Side-chain substitutions in a nanobody modelled against thioredoxin

The target is a thioredoxin from the TACK group of archaea. The site is a largely hydrophobic surface formed by strands, a neighbouring loop and parts of the flanking helices.

Target sequence: MNGMTDIIELDESSFKKFVNRKTHSLVYFWAPWCNPCKHMTPIVEKISKKYGERISIGKVDVSTNPEIASKYFIAAVPTFILFKEGTILEVLVGAVAERRLESMIKGFITEEEEEEFSI

Starting nanobody sequence: DVQLVESGGGLVQPGGSLRLSCAASGRPVSAIPMGWFRQAPGKAREFVVAIRFAGRTYDAVSLEGRFTISRDNAKNTVYLQINSLRPEDTAVYYCASPAVITSDFGTRPSDYAYWGQGTLVTVSS

Co-folded model of the target and the binder:
């Protein structure tokens, strides 16, 4: 068992491929000096265990990846961006309740299931 | 460096339609929310409509759906379609962009950092 294995640490070499996946990708922007991130990281890990089969979850340390943070105009951590096939679907800035983050994810996963069913 | 340039304003008759353009440089219009504001003579700058990720839009309810925002990512341009023009729509129209990525639509001028110089729309009787 290792919950950490469901969250992929991203850098410039791996970021583009990760967000261009055909499935949903959640990217968690954080930093070691970010006190609110200390509360959010365990929440992201919990969500990764629950939704990891349906959604890819990665994290970006903005202190070591300033160019990725700049590309997406990140000025605050934590920030969460949901991608699909390189397209930004939703953004949450700042620490958020677990329910808010989970609700965002479930909304998009449910939408995808309905589209597949209607074929 | 971010620059926004509005165009397409002019004199129109009531009931007419007009499309304004906002050409952006230094920033992809697809990567951050964009908005339109207007300022009538002697009044404060007011929110018209905004567009954010996945093409989601939000417009001022008082404008009764007459104002539609869209964008062309290839031309890096945002548009404002104005239908059923009324004399009270006479104003300078501004497009705007926030400095940083945001969770929600910005509906106040203070939510935006970059502004064009504006384009004048005059609706005559």
């Amino acid at each position: 068992m290792n919950g950490m294995t469901d969250i992929i640490e991203l850098d410039e070499s791996s970021f583009k491929k990760f967000v261009n996946r055909k499935t949903h990708s959640l990217v968690y922007f954080w930093a070691p000096w970010c006190n609110p991130c200390k509360h959010m990281t365990p929440i992201v890990e919990k969500i990764s265990k629950k939704y990891g089969e349906r959604i890819s979850i990665g994290k970006v340390d903005v202190s070591t990846n300033p160019e990725i943070a700049s590309k997406y105009f990140i000025a605050a951590v934590p920030t969460f961006i949901l991608f699909k096939e390189g397209t930004i679907l939703e953004v949450l800035v700042g620490a958020v309740a677990e329910r808010r983050l989970e609700s965002m994810i479930k909304g998009f996963i449910t939408e995808e299931e309905e589209e597949e069913f209607s074929i | 460096d971010v620059q926004l340039v509005e165009s397409g304003g002019g004199l129109v008759q009531p009931g007419g339609s007009l499309r304004l353009s906002c050409a952006a440089s230094g920033r992809p219009v697809s990567a951050i929310p964009m908005g339109w504001f207007r300022q009538a003579p002697g009044k404060a700058r007011e929110f018209v409509v905004a567009i954010r990720f996945a093409g989601r839009t939000y417009d001022a309810v008082s404008l009764e759906g007459r104002f539609t925002i869209s964008r062309d990512n290839a031309k890096n341009t945002v548009y404002l379609q104005i239908n059923s023009l009324r004399p009270e729509d006479t104003a300078v129209y501004y497009c705007a962009s926030p400095a940083v990525i945001t969770s929600d639509f910005g509906t106040r001028p203070s939510d935006y950092a970059y502004w064009g110089q504006g384009t004048l729309v005059t609706v005559s009787s």

All structures, and all verdicts on binding, are computed rather than measured. Numbering is sequential along each chain and follows no antibody scheme.

At the start, the binder's R27 and I32 in CDR1 rest against F73 in the target loop. In CDR2, F53 lies on target strand residues I88 and V91, while R52 and R56 pair with target E90. In CDR3, V100, I101 and S103 meet the target's loop and strand. Each design is compared with the baseline, the best sequence up to that point.

Engineered into the starting nanobody, R52T+A54L is predicted to loosen binding. Threonine cannot keep the salt bridge from R52 to target E90, and leucine adds bulk where A54 only grazes target I88 and L89. No reliable pose emerges, and either substitution could be responsible.

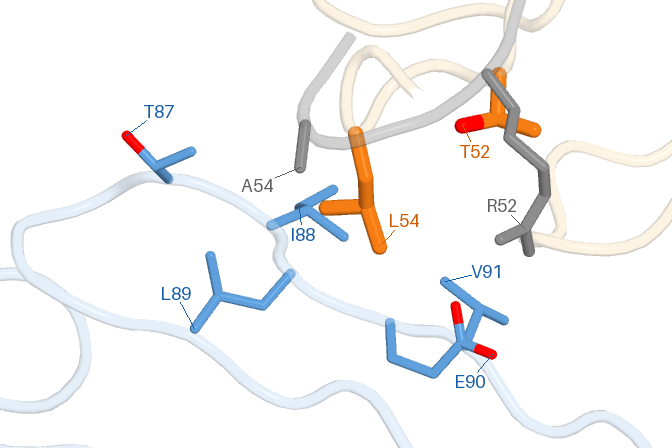
R52T+A54L is overlaid on the baseline pose near target I88, L89 and E90, with old side chains gray, new ones orange and target residues blue. Dashes in these pictures mark polar contacts in a single prediction; the description keeps to bonds found in a majority of the models.

The predicted effect of F53Y on binding is an improvement. Tyrosine keeps the ring's contacts with target I88 and V91, and binder I101 gains a contact with target I81. The added hydroxyl has no evident hydrogen-bond partner, so the benefit may come from subtly better seating. F53Y enters the baseline.

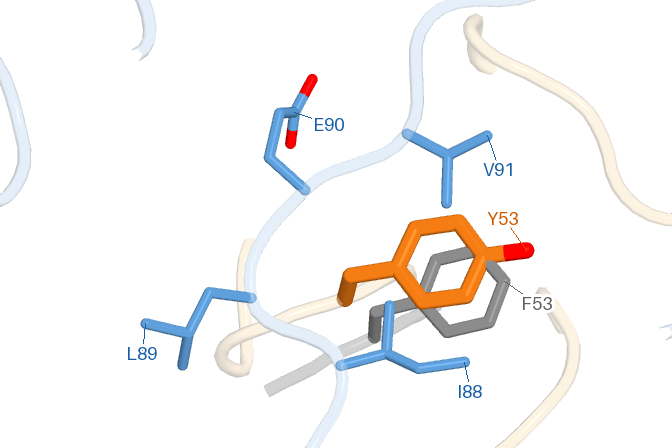
F53Y is shown with target I88, L89, E90 and V91.

R27Y+T102K makes the nanobody bind far worse in the model. In the baseline, R27 lies against target F73, and T102 in CDR3 skims target V91 and V93. The variant cannot be placed with confidence. Losing the arginine and bringing a charge near two valines are both plausible costs.

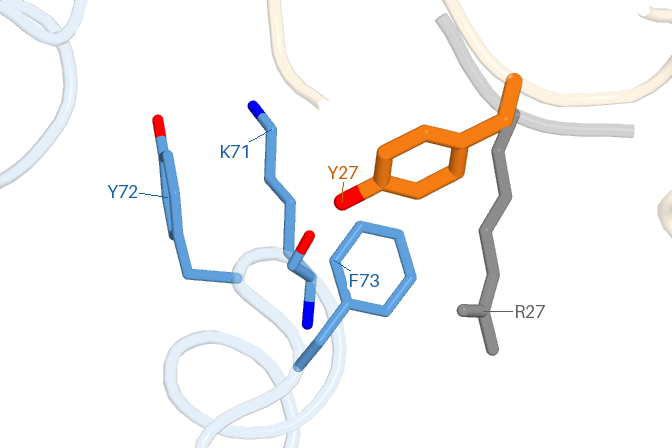
R27Y is overlaid on the baseline pose beside target K71, Y72 and F73.

G106P in CDR3 is expected to leave affinity about the same. Neither residue makes a lasting contact with the target. Binder D104 gains a hydrogen bond to the backbone of target V93, while binder I101 loses contact with target I74 and I81, changes that may offset each other. The baseline keeps glycine.

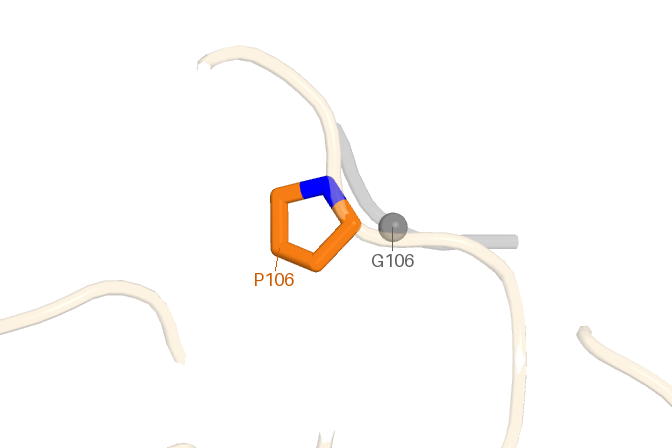
G106P is shown with no target residue close enough to draw.

R27K, when modelled, appears to impair binding severely. Arginine rests on target F73, whereas the lysine variant has no dependable pose. Positive charge alone is evidently insufficient, perhaps because arginine's flat guanidinium group suits an aromatic ring better than lysine's amine does.

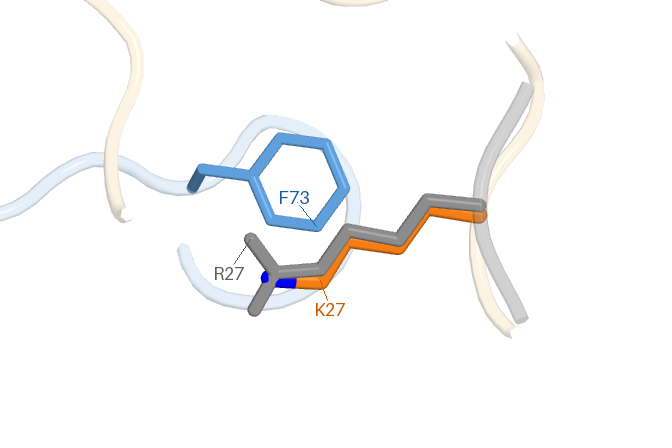
R27K is shown beside target F73.

Relative to the baseline, R27G makes the predicted interaction far weaker. Glycine removes the side chain that meets target F73 and may loosen CDR1, and the binder's placement becomes uncertain. Together with the lysine result, this suggests a specific need for arginine.

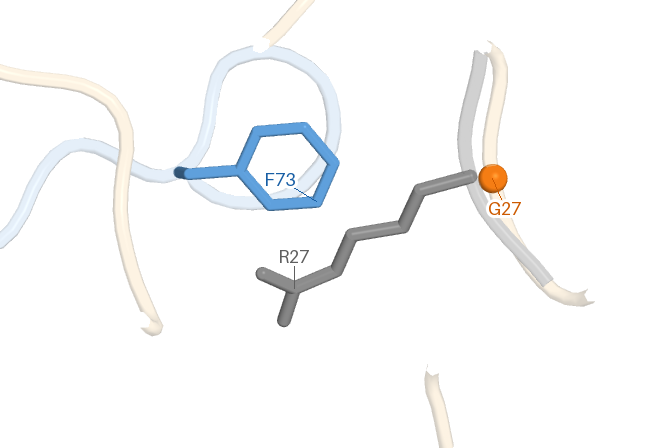
R27G is overlaid on the baseline pose beside target F73.

Introduced into the baseline, I32Q+R52Y is predicted to loosen binding greatly. I32 has no persistent target contact in this baseline, while R52 pairs with target E90, a charge interaction that tyrosine cannot supply. That loss is a likely cause, but no trustworthy pose is found, and glutamine could also disturb CDR1.

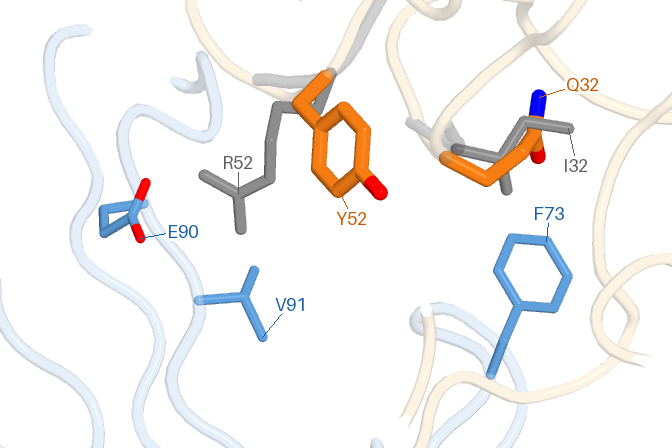
I32Q+R52Y is overlaid on the baseline pose with target F73, E90 and V91.

The computed effect of R27E+R52I is a large reduction in binding. It replaces both the arginine on target F73 and one of those paired with target E90, leaving no convincing pose. Since position 27 is sensitive by itself, the cost of R52I remains unknown.

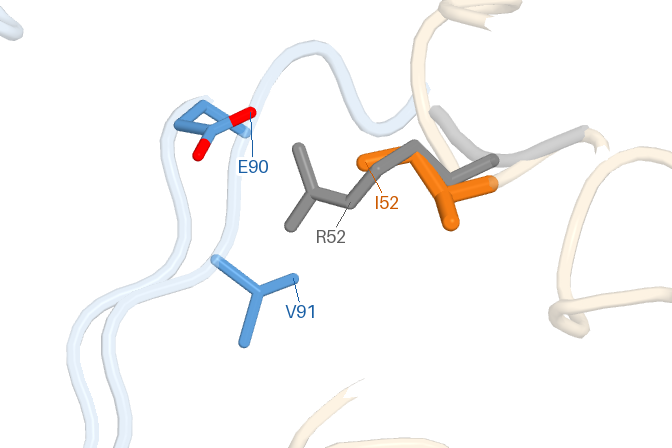
R52I is overlaid on the baseline pose beside target E90 and V91.

R52N+Y53R makes the modelled nanobody bind far worse. Asparagine removes a charge facing target E90, and arginine replaces the ring on target I88 and V91 with a charged group. The pose is unresolved, suggesting that an arginine moved one position along cannot stand in for the original pair.

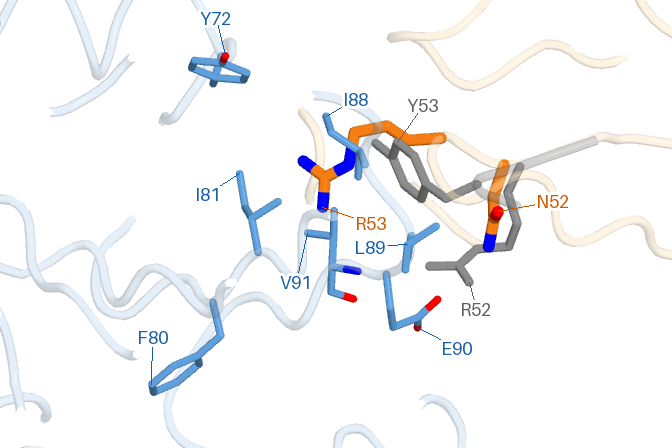
R52N+Y53R is overlaid on the baseline pose among target residues including I88, E90 and V91.

A54N is expected to lower affinity sharply. In this baseline the alanine sits against target L89, and the asparagine variant has no reliable placement. A larger, polar side chain probably fits poorly where CDR2 runs close to the target strand.

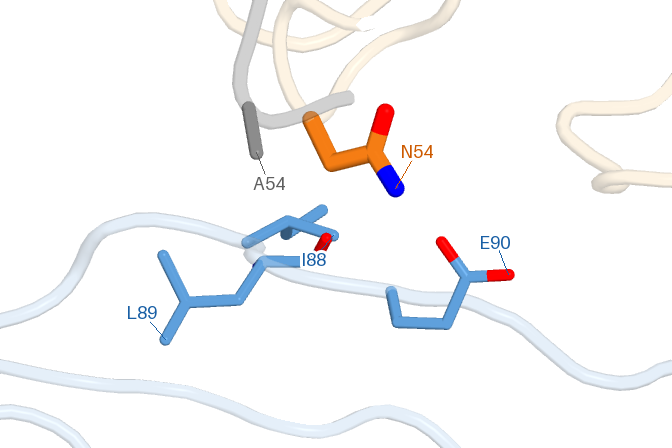
A54N is overlaid on the baseline pose beside target I88, L89 and E90.

Modelling A31I+I32V in CDR1 indicates enhanced binding. A31 only brushes target F73 and I88, whereas I31 nestles against target Y72 and F73. V32 lightly touches target F73, where I32 had no stable contact. Better hydrophobic coverage of the two rings is a reasonable explanation, although neither substitution is tested alone. Both join the baseline.

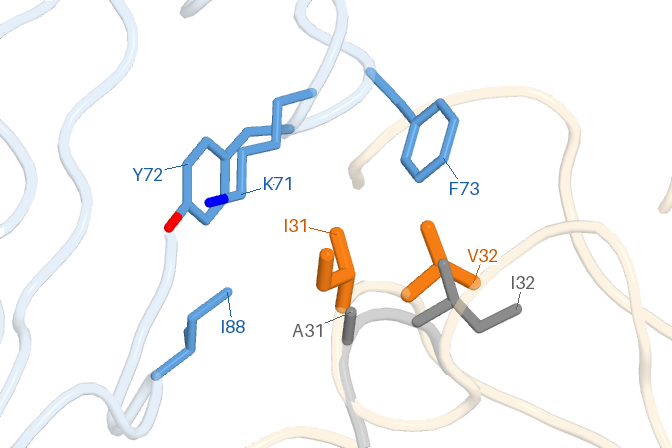
A31I+I32V is shown with target K71, Y72, F73 and I88.

Against this new baseline, R56F+I101E makes the predicted interaction far weaker. R56 had bonded to target E90 and the L89 backbone. I101 had formed a backbone hydrogen bond with target F73 and lain among target F73, I74, I81 and V91. The variant has no credible pose. Burying a carboxylate in that hydrophobic patch is probably costly, though R56F may contribute.

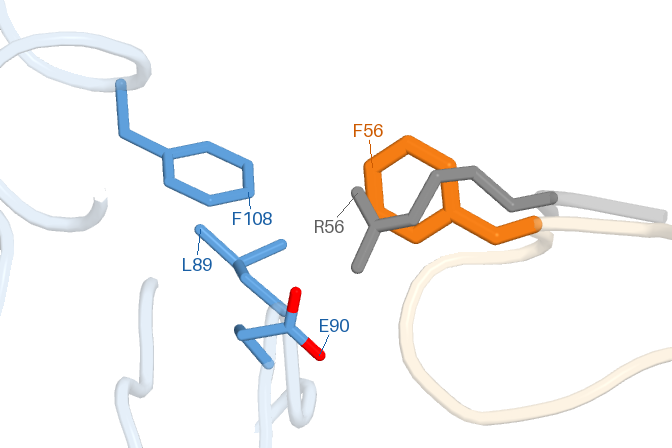
R56F is overlaid on the baseline pose near target L89, E90 and F108.

Built into the baseline, R56K roughly preserves predicted binding. The salt bridge to target E90 and the hydrogen bond to the target L89 backbone give way to a glancing contact with E90. These bonds therefore seem dispensable, at least while the position stays positively charged. The baseline retains arginine.

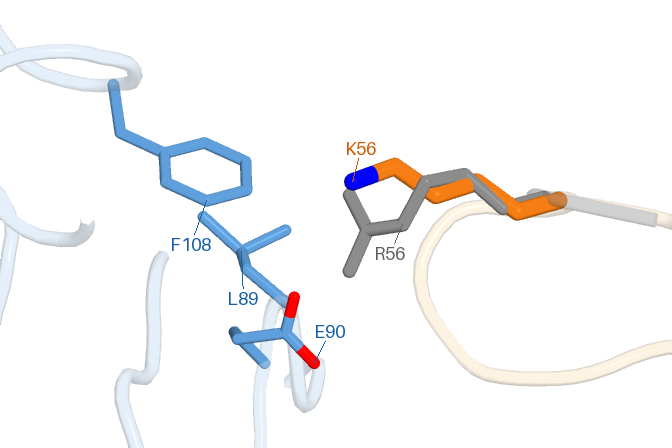
R56K is shown near target L89, E90 and F108.

The predicted effect of Y53H+R56P is a steep reduction in binding. Histidine offers a smaller, more polar ring where Y53 covers target I88, L89 and V91. Proline removes the bonds made by R56 and may distort CDR2. With no settled pose, the two effects cannot be separated.

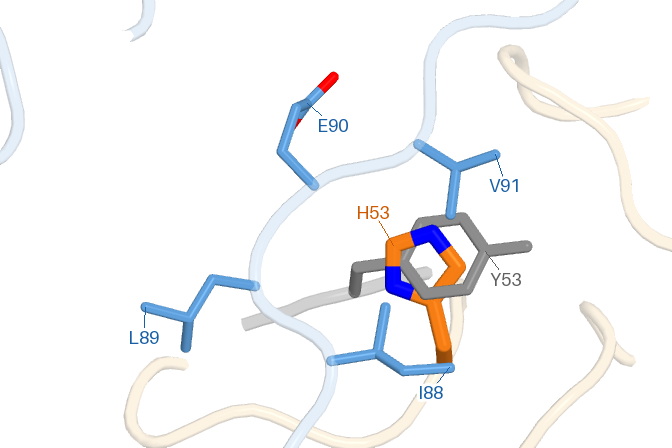
Y53H is shown with target I88, L89, E90 and V91.

With T107I, the nanobody is predicted to bind much as before. Neither side chain at this CDR3 position engages the target consistently, so the added hydrophobic surface seems to have no partner. The substitution is not carried forward.

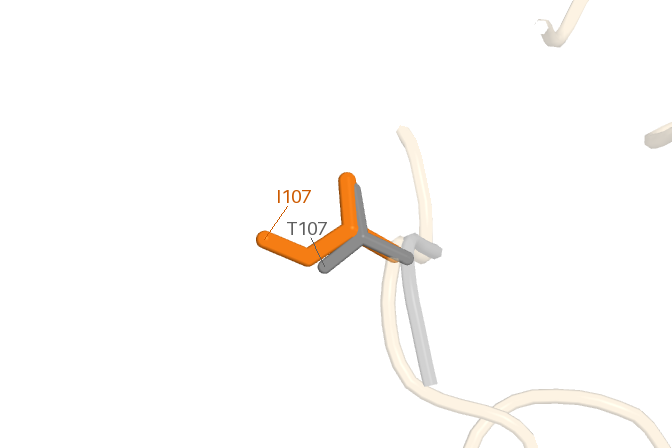
T107I is shown with no target residue within drawing range.

S103G is expected to lower affinity substantially. The baseline serine lies against target L92, while glycine makes only marginal contact with target V91 and V93. Lost packing and a more flexible CDR3 may both contribute.

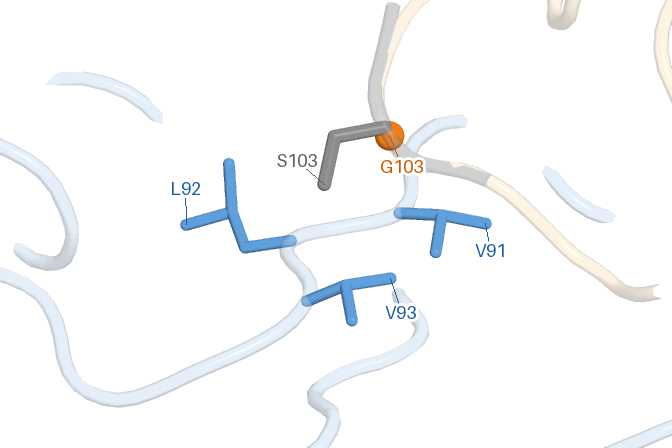
S103G is shown beside target V91, L92 and V93.

In the model, P98V+G106P appears to enhance binding greatly. Neither CDR3 position holds a steady target contact before or after. Elsewhere, binder V32 now presses on target F73, and binder A54 gains a backbone-to-backbone hydrogen bond with target I88. Relocating a proline may reshape CDR3 and let the other loops seat more closely. G106P alone was neutral on an earlier baseline and P98V is untested alone, so the gain is assigned to the pair, and both are kept.

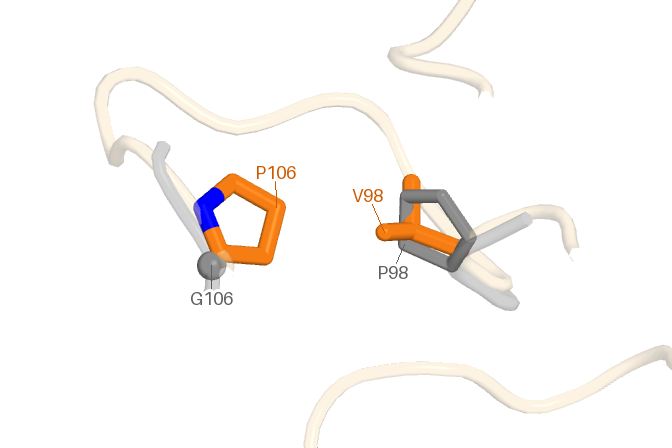
P98V+G106P is shown with no target residue near enough to draw.

The best design overall is A31I+I32V+F53Y+P98V+G106P. It is predicted to bind far better than the starting nanobody, and its interface is modelled with confidence.

Final sequence: DVQLVESGGGLVQPGGSLRLSCAASGRPVSIVPMGWFRQAPGKAREFVVAIRYAGRTYDAVSLEGRFTISRDNAKNTVYLQINSLRPEDTAVYYCASVAVITSDFPTRPSDYAYWGQGTLVTVSS

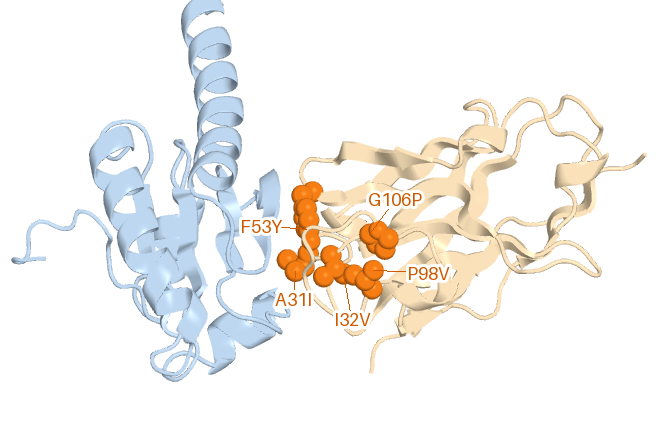
The whole final complex is shown with the target pale blue, the binder pale orange and side chains that differ from the start as orange spheres.

The predictions favor a binder that covers the target's Y72 and F73, using arginine at position 27 and branched hydrophobic residues at 31 and 32. Along the target strand from I88 to V91, they favor tyrosine at binder position 53 and a small alanine at 54. Binder R52 facing target E90 and binder I101 in the hydrophobic patch also look worth keeping, although both are replaced only in double substitutions. Serine at binder position 103 suits target L92 and the V93 backbone, and position 56 accepts arginine or lysine. Away from direct contact, binder V98 and P106 are favored together.

The predictions argue against lysine or glycine at binder position 27, asparagine at 54 and glycine at 103. With less certainty, they also discourage charged side chains at 53 and 101, which face the target's hydrophobic surface.